Mutating a minibinder against the ABC transporter protein YxlF

The target was YxlF, a putative ABC transporter ATP-binding protein from Pseudomonadota, or possibly one domain of it. The site combined a helical face with neighbouring loops and strand residues. All structures and binding outcomes here were predicted by computer, and none came from an experiment.

Target sequence: MDQILLPLEIKNITKSFNEHKVLKDVSLSVNQGEIFGLIGLNGVGKTTLIKIILDLLKQDDGSCNFFGIDNTSTNSRENISYLPEKFYPSQFLTGKEFLSLTLSYHKKDYDDVAVNMLAEKLGLDFKVLDNKIGKYSKGMGQKLGLLSVFLCQSPLMILDEPMSGLDPSARIQLKNMLLNYITSSNKTVFFSSHILSDIDEICNRIAVIDDGNLIFLGTPARFKKYYNESSLEQAFIKAIKKDESIFP

Starting binder, 94 residues: GRRTVLTLDIVLEVRPSRIERAKRVLERLARILARKLGVKVVIERLEGNRIRLIFRSERTGRTVRINIVLKDGFTMPFLDGGEEIDRELERLRR

The predicted pose of the binder on its target:
């Protein structure tokens, strides 16, 4: 029998805040060794779903498993690293101190060679790591956050809007780093984005969420073909657009 | 007096299997911050999932007390709470 331990499996997740349904019966699974993209407009439930996956927010119904273990169970999250859309590390720390604390939390030592190499790939001068985070630009802060999750080497990496704030060169490098992450180490990546060109370029499979519903699950190529479009962005617009009204 | 003691109550959600490691990371963070700010820190490990950080400026006598409750959840201790901690600690430098 084939192996059935999925890095991430979500079954029938629902979530409401008061009377507003944010997630309306969402099911999806992520295969080992793939880059999986969650796409949708801002405010359609992407971050809510990620928080439920990480047990930072309780769903109303449904379940979530990491590698066959319920996400609320002890140790289920040992194999997970997470980069939130926005994070605020202490401005008094140096980049090096932040990375060292993060790695210690994940039972890892600070490896100067590995840190400096990854920093250079993202266009972050490794000498900047000796400076206080309070002196960092928004883009430098994002690169620091990305360094922290790559260095943890977790079997499943969950990234909420990881391209946000990156210059064009850093975005290209991040895409290459993600491809290397899953190819050379047989690890899995789940990320959200509203930048559809990034998704089309690197994702093995995608889930499209609109108005709390999962409206597509499959490859970018299948999504484009289903809507008869050559670009993922155009296919996405068709997928979420209601029937055009003929107004005077 | 009491006006020289500012109290901040923070709830940090951490993986249950990592509560003790989270406490150790918070202690390291507290010591680093105290050194950088030129203040003293007292770290109190309370029953269960609680830790208290007491930062005191010997120069001004001002004190910031941070009570942290570690609850079930998934969070990195200093990614979610760093901004609140920084804001309160900034008041010690004055």
């Amino acid at each position: 029998m084939d192996q059935i331990l999925l890095p991430l499996e979500i079954k029938n997740i629902t979530k409401s805040f008061n009377e507003h349904k944010v997630l309306k019966d969402v099911s999806l699974s992520v295969n080992q060794g793939e880059i999986f993209g969650l796409i949708g407009l801002n405010g359609v439930g992407k971050t809510t779903l990620i928080k439920i996956i990480l047990d930072l927010l309780k769903q109303d119904d449904g379940s979530c498993n990491f590698f066959g273990i319920d996400n609320t169970s002890t140790n289920s999250r040992e194999n997970i690293s997470y980069l939130p859309e926005k994070f605020y590390p202490s401005q008094f720390l140096t980049g090096k101190e932040f990375l060292s604390l993060t790695l210690s939390y994940h039972k890892k030592d600070y490896d100067d060679v590995a840190v400096n190499m990854l920093a250079e790939k993202l266009g972050l001068d490794f000498k900047v790591l000796d400076n206080k985070i309070g002196k960092y630009s928004k883009g430098m802060g994002q690169k620091l956050g990305l360094l922290s999750v790559f260095l943890c080497q977790s079997p499943l990496m969950i990234l909420d809007e990881p391209m946000s704030g990156l210059d064009p060169s850093a975005r290209i490098q991040l895409k290459n780093m993600l491809l290397n992450y899953i190819t050379s180490s047989n690890k899995t990546v789940f990320f959200s984005s509203h930048i559809l060109s990034d998704i089309d370029e690197i994702c093995n499979r995608i889930a499209v969420i609109d108005d709390g519903n999962l409206i597509f699950l499959g490859t970018p190529a299948r999504f484009k073909k289903y809507y008869n479009e050559s670009s993922l962005e155009q296919a996405f617009i068709k997928a979420i657009k209601k029937d055009e009204s003929i107004f005077p | 007096g009491r006006r020289t003691v500012l109290t901040l109550d923070i709830v940090l959600e951490v993986r249950p299997s990592r509560i003790e490691r989270a406490k150790r990371v918070l202690e390291r963070l507290a010591r680093i911050l105290a050194r950088k700010l030129g203040v003293k820190v007292v770290i109190e490990r309370l029953e269960g999932n609680r830790i208290r950080l007491i930062f005191r400026s010997e120069r001004t006598g001002r004190t910031v007390r941070i009570n942290i409750v570690l609850k079930d959840g998934f969070t990195m201790p200093f990614l979610d709470g760093g901004e609140e901690i920084d804001r309160e600690l900034e008041r010690l430098r004055r």

Each mutant was made from, and compared with, the best binder so far, called the parent.

The series began with p.Arg21Trp in the binder's first helix, where arginine lay against target Tyr105 and close to the like charge of Lys107. Predicted binding was reduced, and the parent stayed. The mutant could not be placed reliably on the target, so any suggestion that tryptophan was too bulky remained a guess.

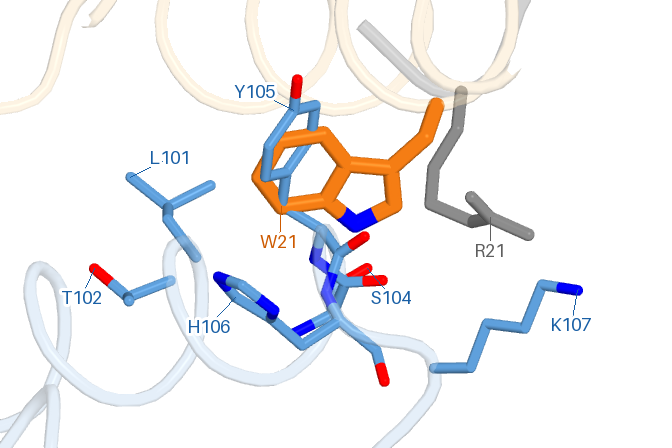
p.Arg21Trp overlaid on the parent's pose near target Tyr105 and Lys107, with the old side chain gray, the new one orange and target residues blue. In every panel, a dashed line is a polar contact in that particular model; a bond that most other predictions lack is treated as absent in the text.

In the second helix, p.Glu90Leu replaced a glutamate that only grazed target Phe92. The modelled interaction got stronger, and this mutant became the parent. Leucine settled against Phe92, probably because a hydrocarbon side chain suited the aromatic ring better than a carboxylate did.

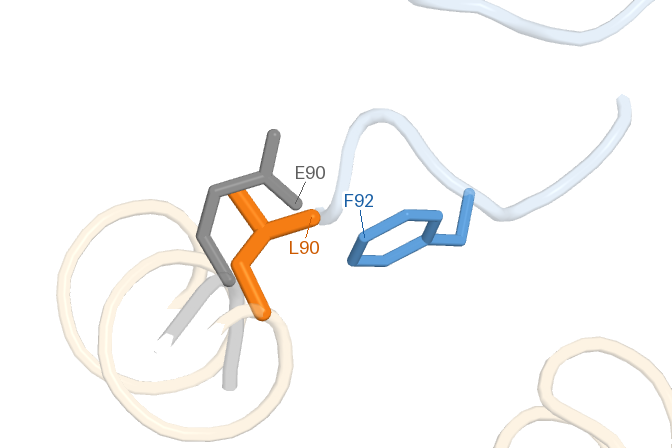
p.Glu90Leu beside target Phe92.

The same helix carried p.Glu83Asp/p.Asp86Glu. Binder Glu83 had rested on target Tyr88, while binder Asp86 touched target Phe92 and hydrogen-bonded to Ser90 and the Gln91 backbone. This mutant was predicted to bind much more weakly and was dropped. Glu86 kept those contacts, but Asp83 made no consistent ones. Shorter reach may have mattered, though neither mutation was tried alone.

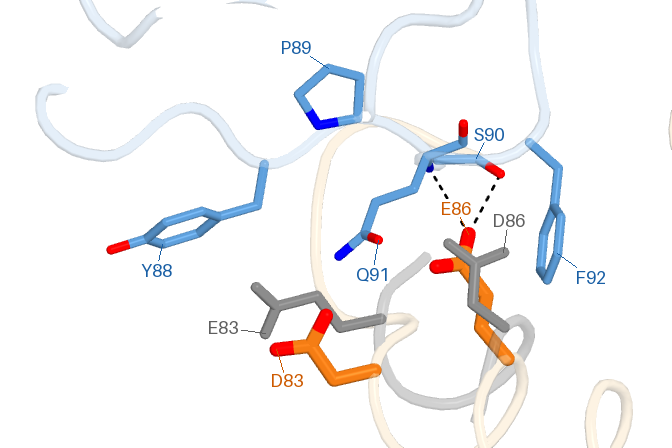
p.Glu83Asp/p.Asp86Glu along target residues Tyr88 to Phe92.

With p.Arg21Gln, the mutation fell on the arginine beside target Lys107, which in this parent also hydrogen-bonded to the target's Tyr105 backbone. The predicted effect was positive, so Gln21 was carried forward. Glutamine lost that bond but still touched both residues, and binder Glu83 gained a hydrogen bond to target Gln91. A slim, neutral side chain plausibly relieved charge repulsion without crowding the site.

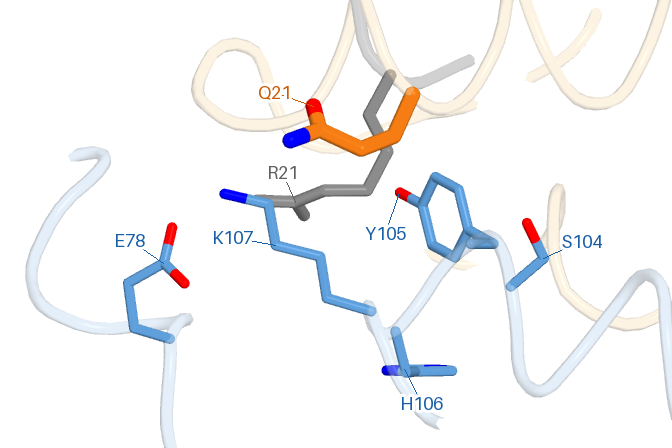
p.Arg21Gln near target Ser104, Tyr105 and Lys107.

The pair p.Leu33Ala/p.Leu90Met changed leucines in the binder's first and second helices, both in contact with target Phe92. By the model, this mutant was less likely to bind, and it was set aside. Both replacements still reached Phe92, while contacts shifted elsewhere. The leucines may have fitted the ring more snugly, but their contributions could not be separated.

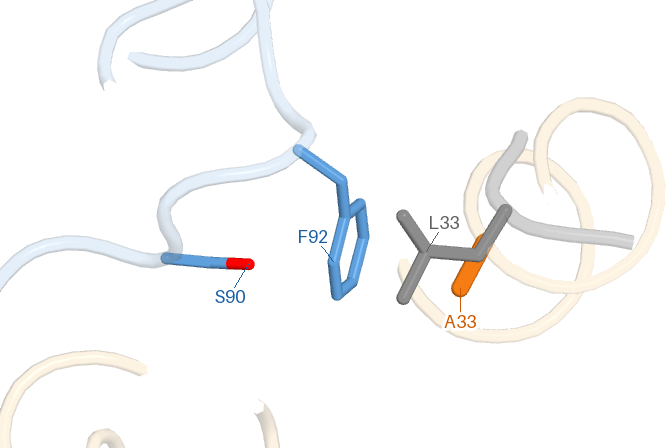
p.Leu33Ala near target Ser90 and Phe92.

Two loop residues changed in p.Arg15Tyr/p.Phe74Leu. Binder Arg15 had hydrogen-bonded to the target backbone at Arg77, Glu78, Ile80 and Tyr105, and binder Phe74 had touched target Leu54, Arg77, Ile80 and Tyr82. Predicted binding was essentially unchanged, and the parent stood. Tyr15 kept only contact with target Arg77, while Leu74 met Leu54, Leu56 and Arg77. Either those hydrogen bonds were worth little or the mutations offset each other.

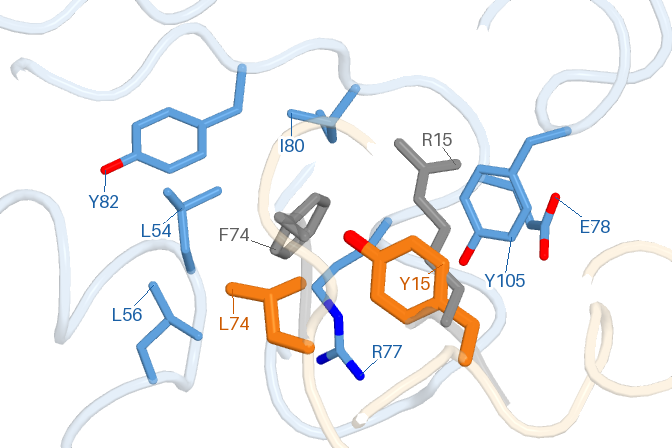
p.Arg15Tyr/p.Phe74Leu among target Leu54, Leu56, Arg77, Ile80 and Tyr82.

Back in the first helix, p.Val25Leu enlarged a valine nestled among target Leu101, Ser104 and Tyr105. The modelled interaction got far weaker, so valine stayed. Leucine touched only Leu101, and binder Leu29 lost its own contact there. The longer branched side chain probably did not fit between the facing helices.

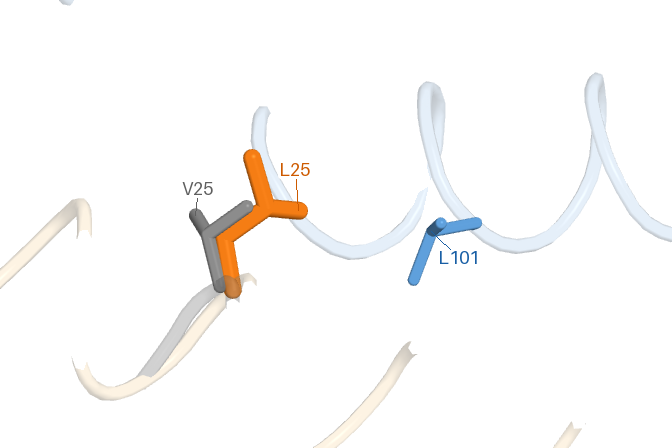
p.Val25Leu at target Leu101, with the parent overlaid on the mutant's pose.

The loop mutation p.Arg18Phe removed an arginine that formed a salt bridge with target Glu78 and leaned on Tyr105. Its predicted effect was negative, and it was not kept. Phenylalanine touched both residues but could not pair with the acid, the likely cost. Binder Arg15 also lost hydrogen bonds to the target backbone.

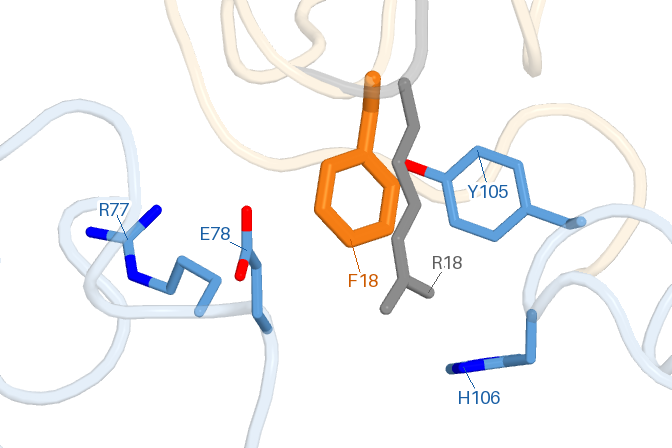
p.Arg18Phe near target Glu78 and Tyr105.

Early in the second helix, p.Gly81Asp added a side chain where glycine made a backbone hydrogen bond with target Tyr88. Predicted binding was reduced, leaving the parent in place. Aspartate scarcely met Tyr88, and binder Glu83 let go of target Gln91. Glycine's small size may have allowed the backbones to approach closely.

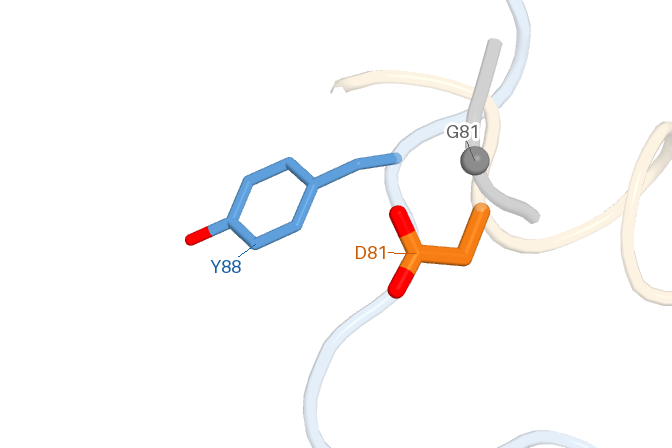
p.Gly81Asp beside target Tyr88.

Next, p.Leu33Pro replaced the first-helix leucine resting on target Phe92. The mutant was much less likely to bind, by the model, and was discarded. Proline still touched Phe92, but binder Val25, Arg28 and Ile32 each lost a contact with the target's helix. Proline cannot donate a helical backbone hydrogen bond, so it probably distorted the binder's helix.

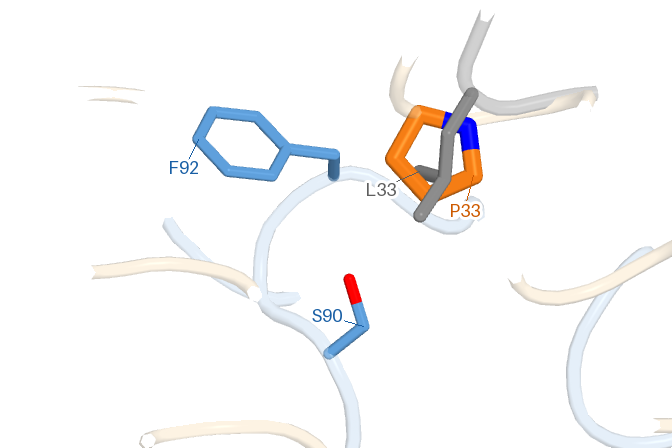
p.Leu33Pro near target Ser90 and Phe92.

In p.Arg15Pro/p.Gln21Glu, the binder gave up the arginine bonded to the target's backbone and the glutamine touching target Tyr105 and Lys107. The predicted effect was about neutral, so the parent remained. Pro15 only brushed the target, while Glu21 left Tyr105 and formed a salt bridge with Lys107. That charge pair may have balanced the lost contacts.

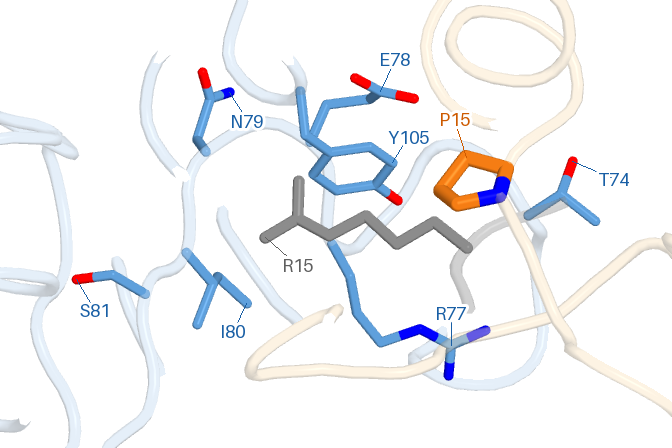
p.Arg15Pro near target Thr74, Arg77, Glu78 and Tyr105.

Another mutant, p.Arg18Tyr, altered the arginine that paired with target Glu78 and touched Tyr105. It was predicted to bind more weakly and went no further. Tyrosine lay against target Tyr105 and Lys107 but missed Glu78. As with phenylalanine, a ring apparently could not make up for the salt bridge.

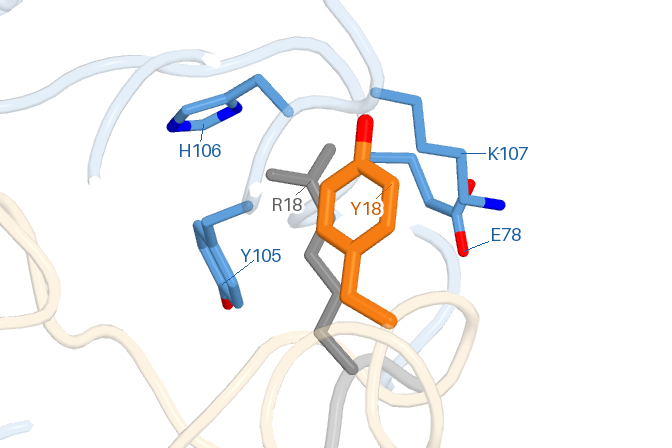
p.Arg18Tyr among target Glu78, Tyr105 and Lys107.

A charge entered the first helix with p.Val25Glu, where valine contacted target Leu101, Ser104 and Tyr105. The modelled interaction got weaker, and valine was retained. Glutamate kept those contacts and even hydrogen-bonded to Ser104, so the contacts alone did not explain the result. Partly burying a longer, charged side chain may have cost more than the bond repaid.

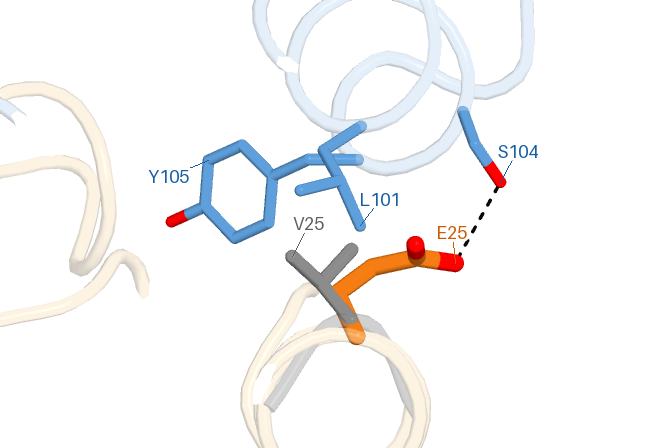
p.Val25Glu against target Leu101, Ser104 and Tyr105.

The loop pair p.Arg18Lys/p.Leu79Arg replaced the partner of target Glu78 and a leucine lying on target Phe98 and Leu101. The predicted effect was negative, and neither mutation was kept. Despite its charge, Lys18 made no salt bridge, bonding instead to the target's Tyr105 backbone. Arg79 left target Leu101, touched Pro84, Phe87 and Phe98, and made backbone-directed bonds to Tyr82 and Tyr88. The missing salt bridge, a charge in oily surroundings, or both could have been responsible.

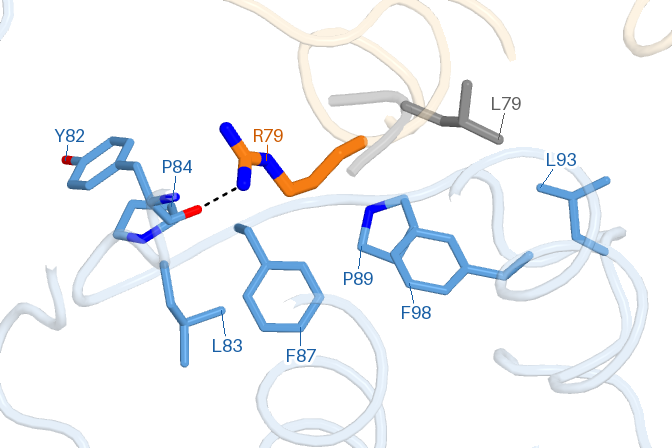
p.Leu79Arg among target Tyr82, Pro84, Phe87 and Phe98.

In p.Arg15Ile/p.Glu83Arg, the binder exchanged the backbone-binding arginine beside target Arg77 and the glutamate touching target Tyr88 and Gln91. Predicted binding was improved, and this mutant became the parent. Ile15 kept contact with Arg77 and the backbone bond to target Tyr105. Arg83 held Tyr88 by packing and a backbone bond, but lost Gln91. Binder Arg18 gained contacts with target His106 and the Glu78 backbone. Removing a positive charge near Arg77 may have helped, but the tyrosine and proline mutants had done so without a net gain, and neither mutation here was isolated.

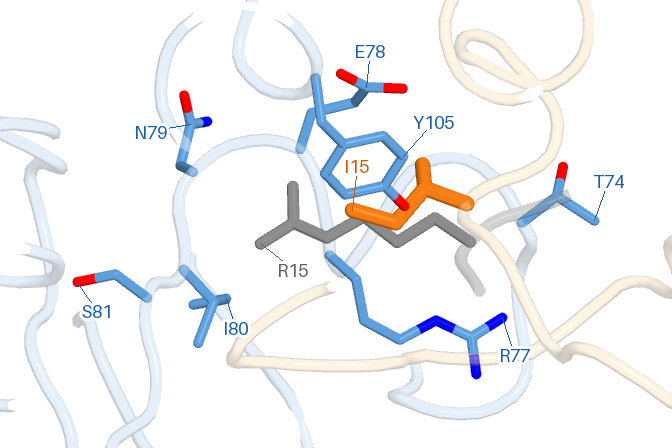
p.Arg15Ile near target Arg77, Glu78 and Tyr105.

The loop mutation p.Phe78Leu trimmed a phenylalanine that rested on target Tyr105. The modelled interaction was about as strong as before, so the parent was kept. Leucine contacted target Phe98 and Leu101 instead, apparently trading one hydrophobic contact patch for another.

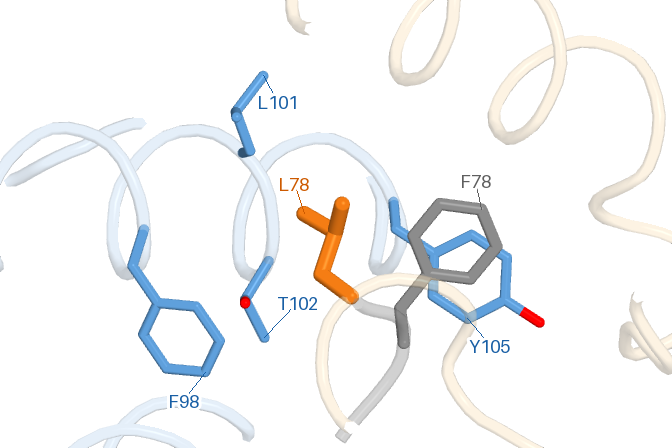
p.Phe78Leu near target Phe98, Leu101 and Tyr105.

The best design overall was p.Arg15Ile/p.Arg21Gln/p.Glu83Arg/p.Glu90Leu. It had a confidently modelled interface and was predicted to bind far more tightly than the starting binder.

Final sequence: GRRTVLTLDIVLEVIPSRIEQAKRVLERLARILARKLGVKVVIERLEGNRIRLIFRSERTGRTVRINIVLKDGFTMPFLDGGREIDRELLRLRR

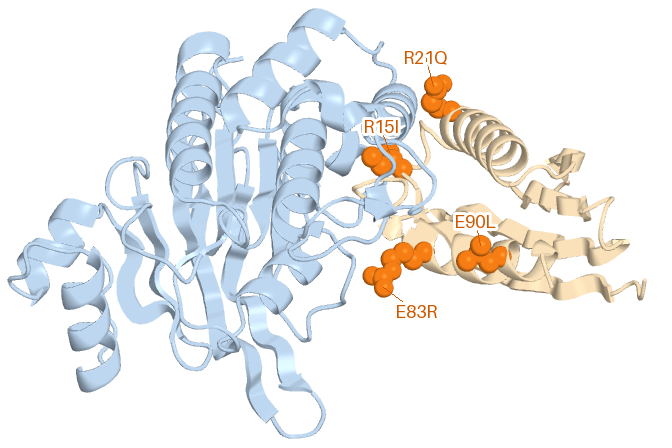
The final complex, with the target pale blue, the binder pale orange and side chains that differ from the start as orange spheres.

For this target, the predictions favored an intact first helix with compact Val25 against target Leu101, Ser104 and Tyr105, and hydrophobic cover for target Phe92 from binder Leu33 and Leu90. They favored binder Arg18 opposite target Glu78, and slim, neutral Gln21 beside target Lys107. Along the target's Tyr88 to Phe92 loop, the preferred binder had Gly81, a long side chain at 83 and Asp86, although the last two were only varied in paired mutants. Binder positions 74, 78 and 79 stayed hydrophobic, with leucine tolerated at 78 and, in a pair, at 74. Position 15 appeared permissive.

The predictions argued against tryptophan at binder position 21, leucine or glutamate at 25, proline at 33, aromatic rings at 18, aspartate at 81, and swapping the acids at 83 and 86.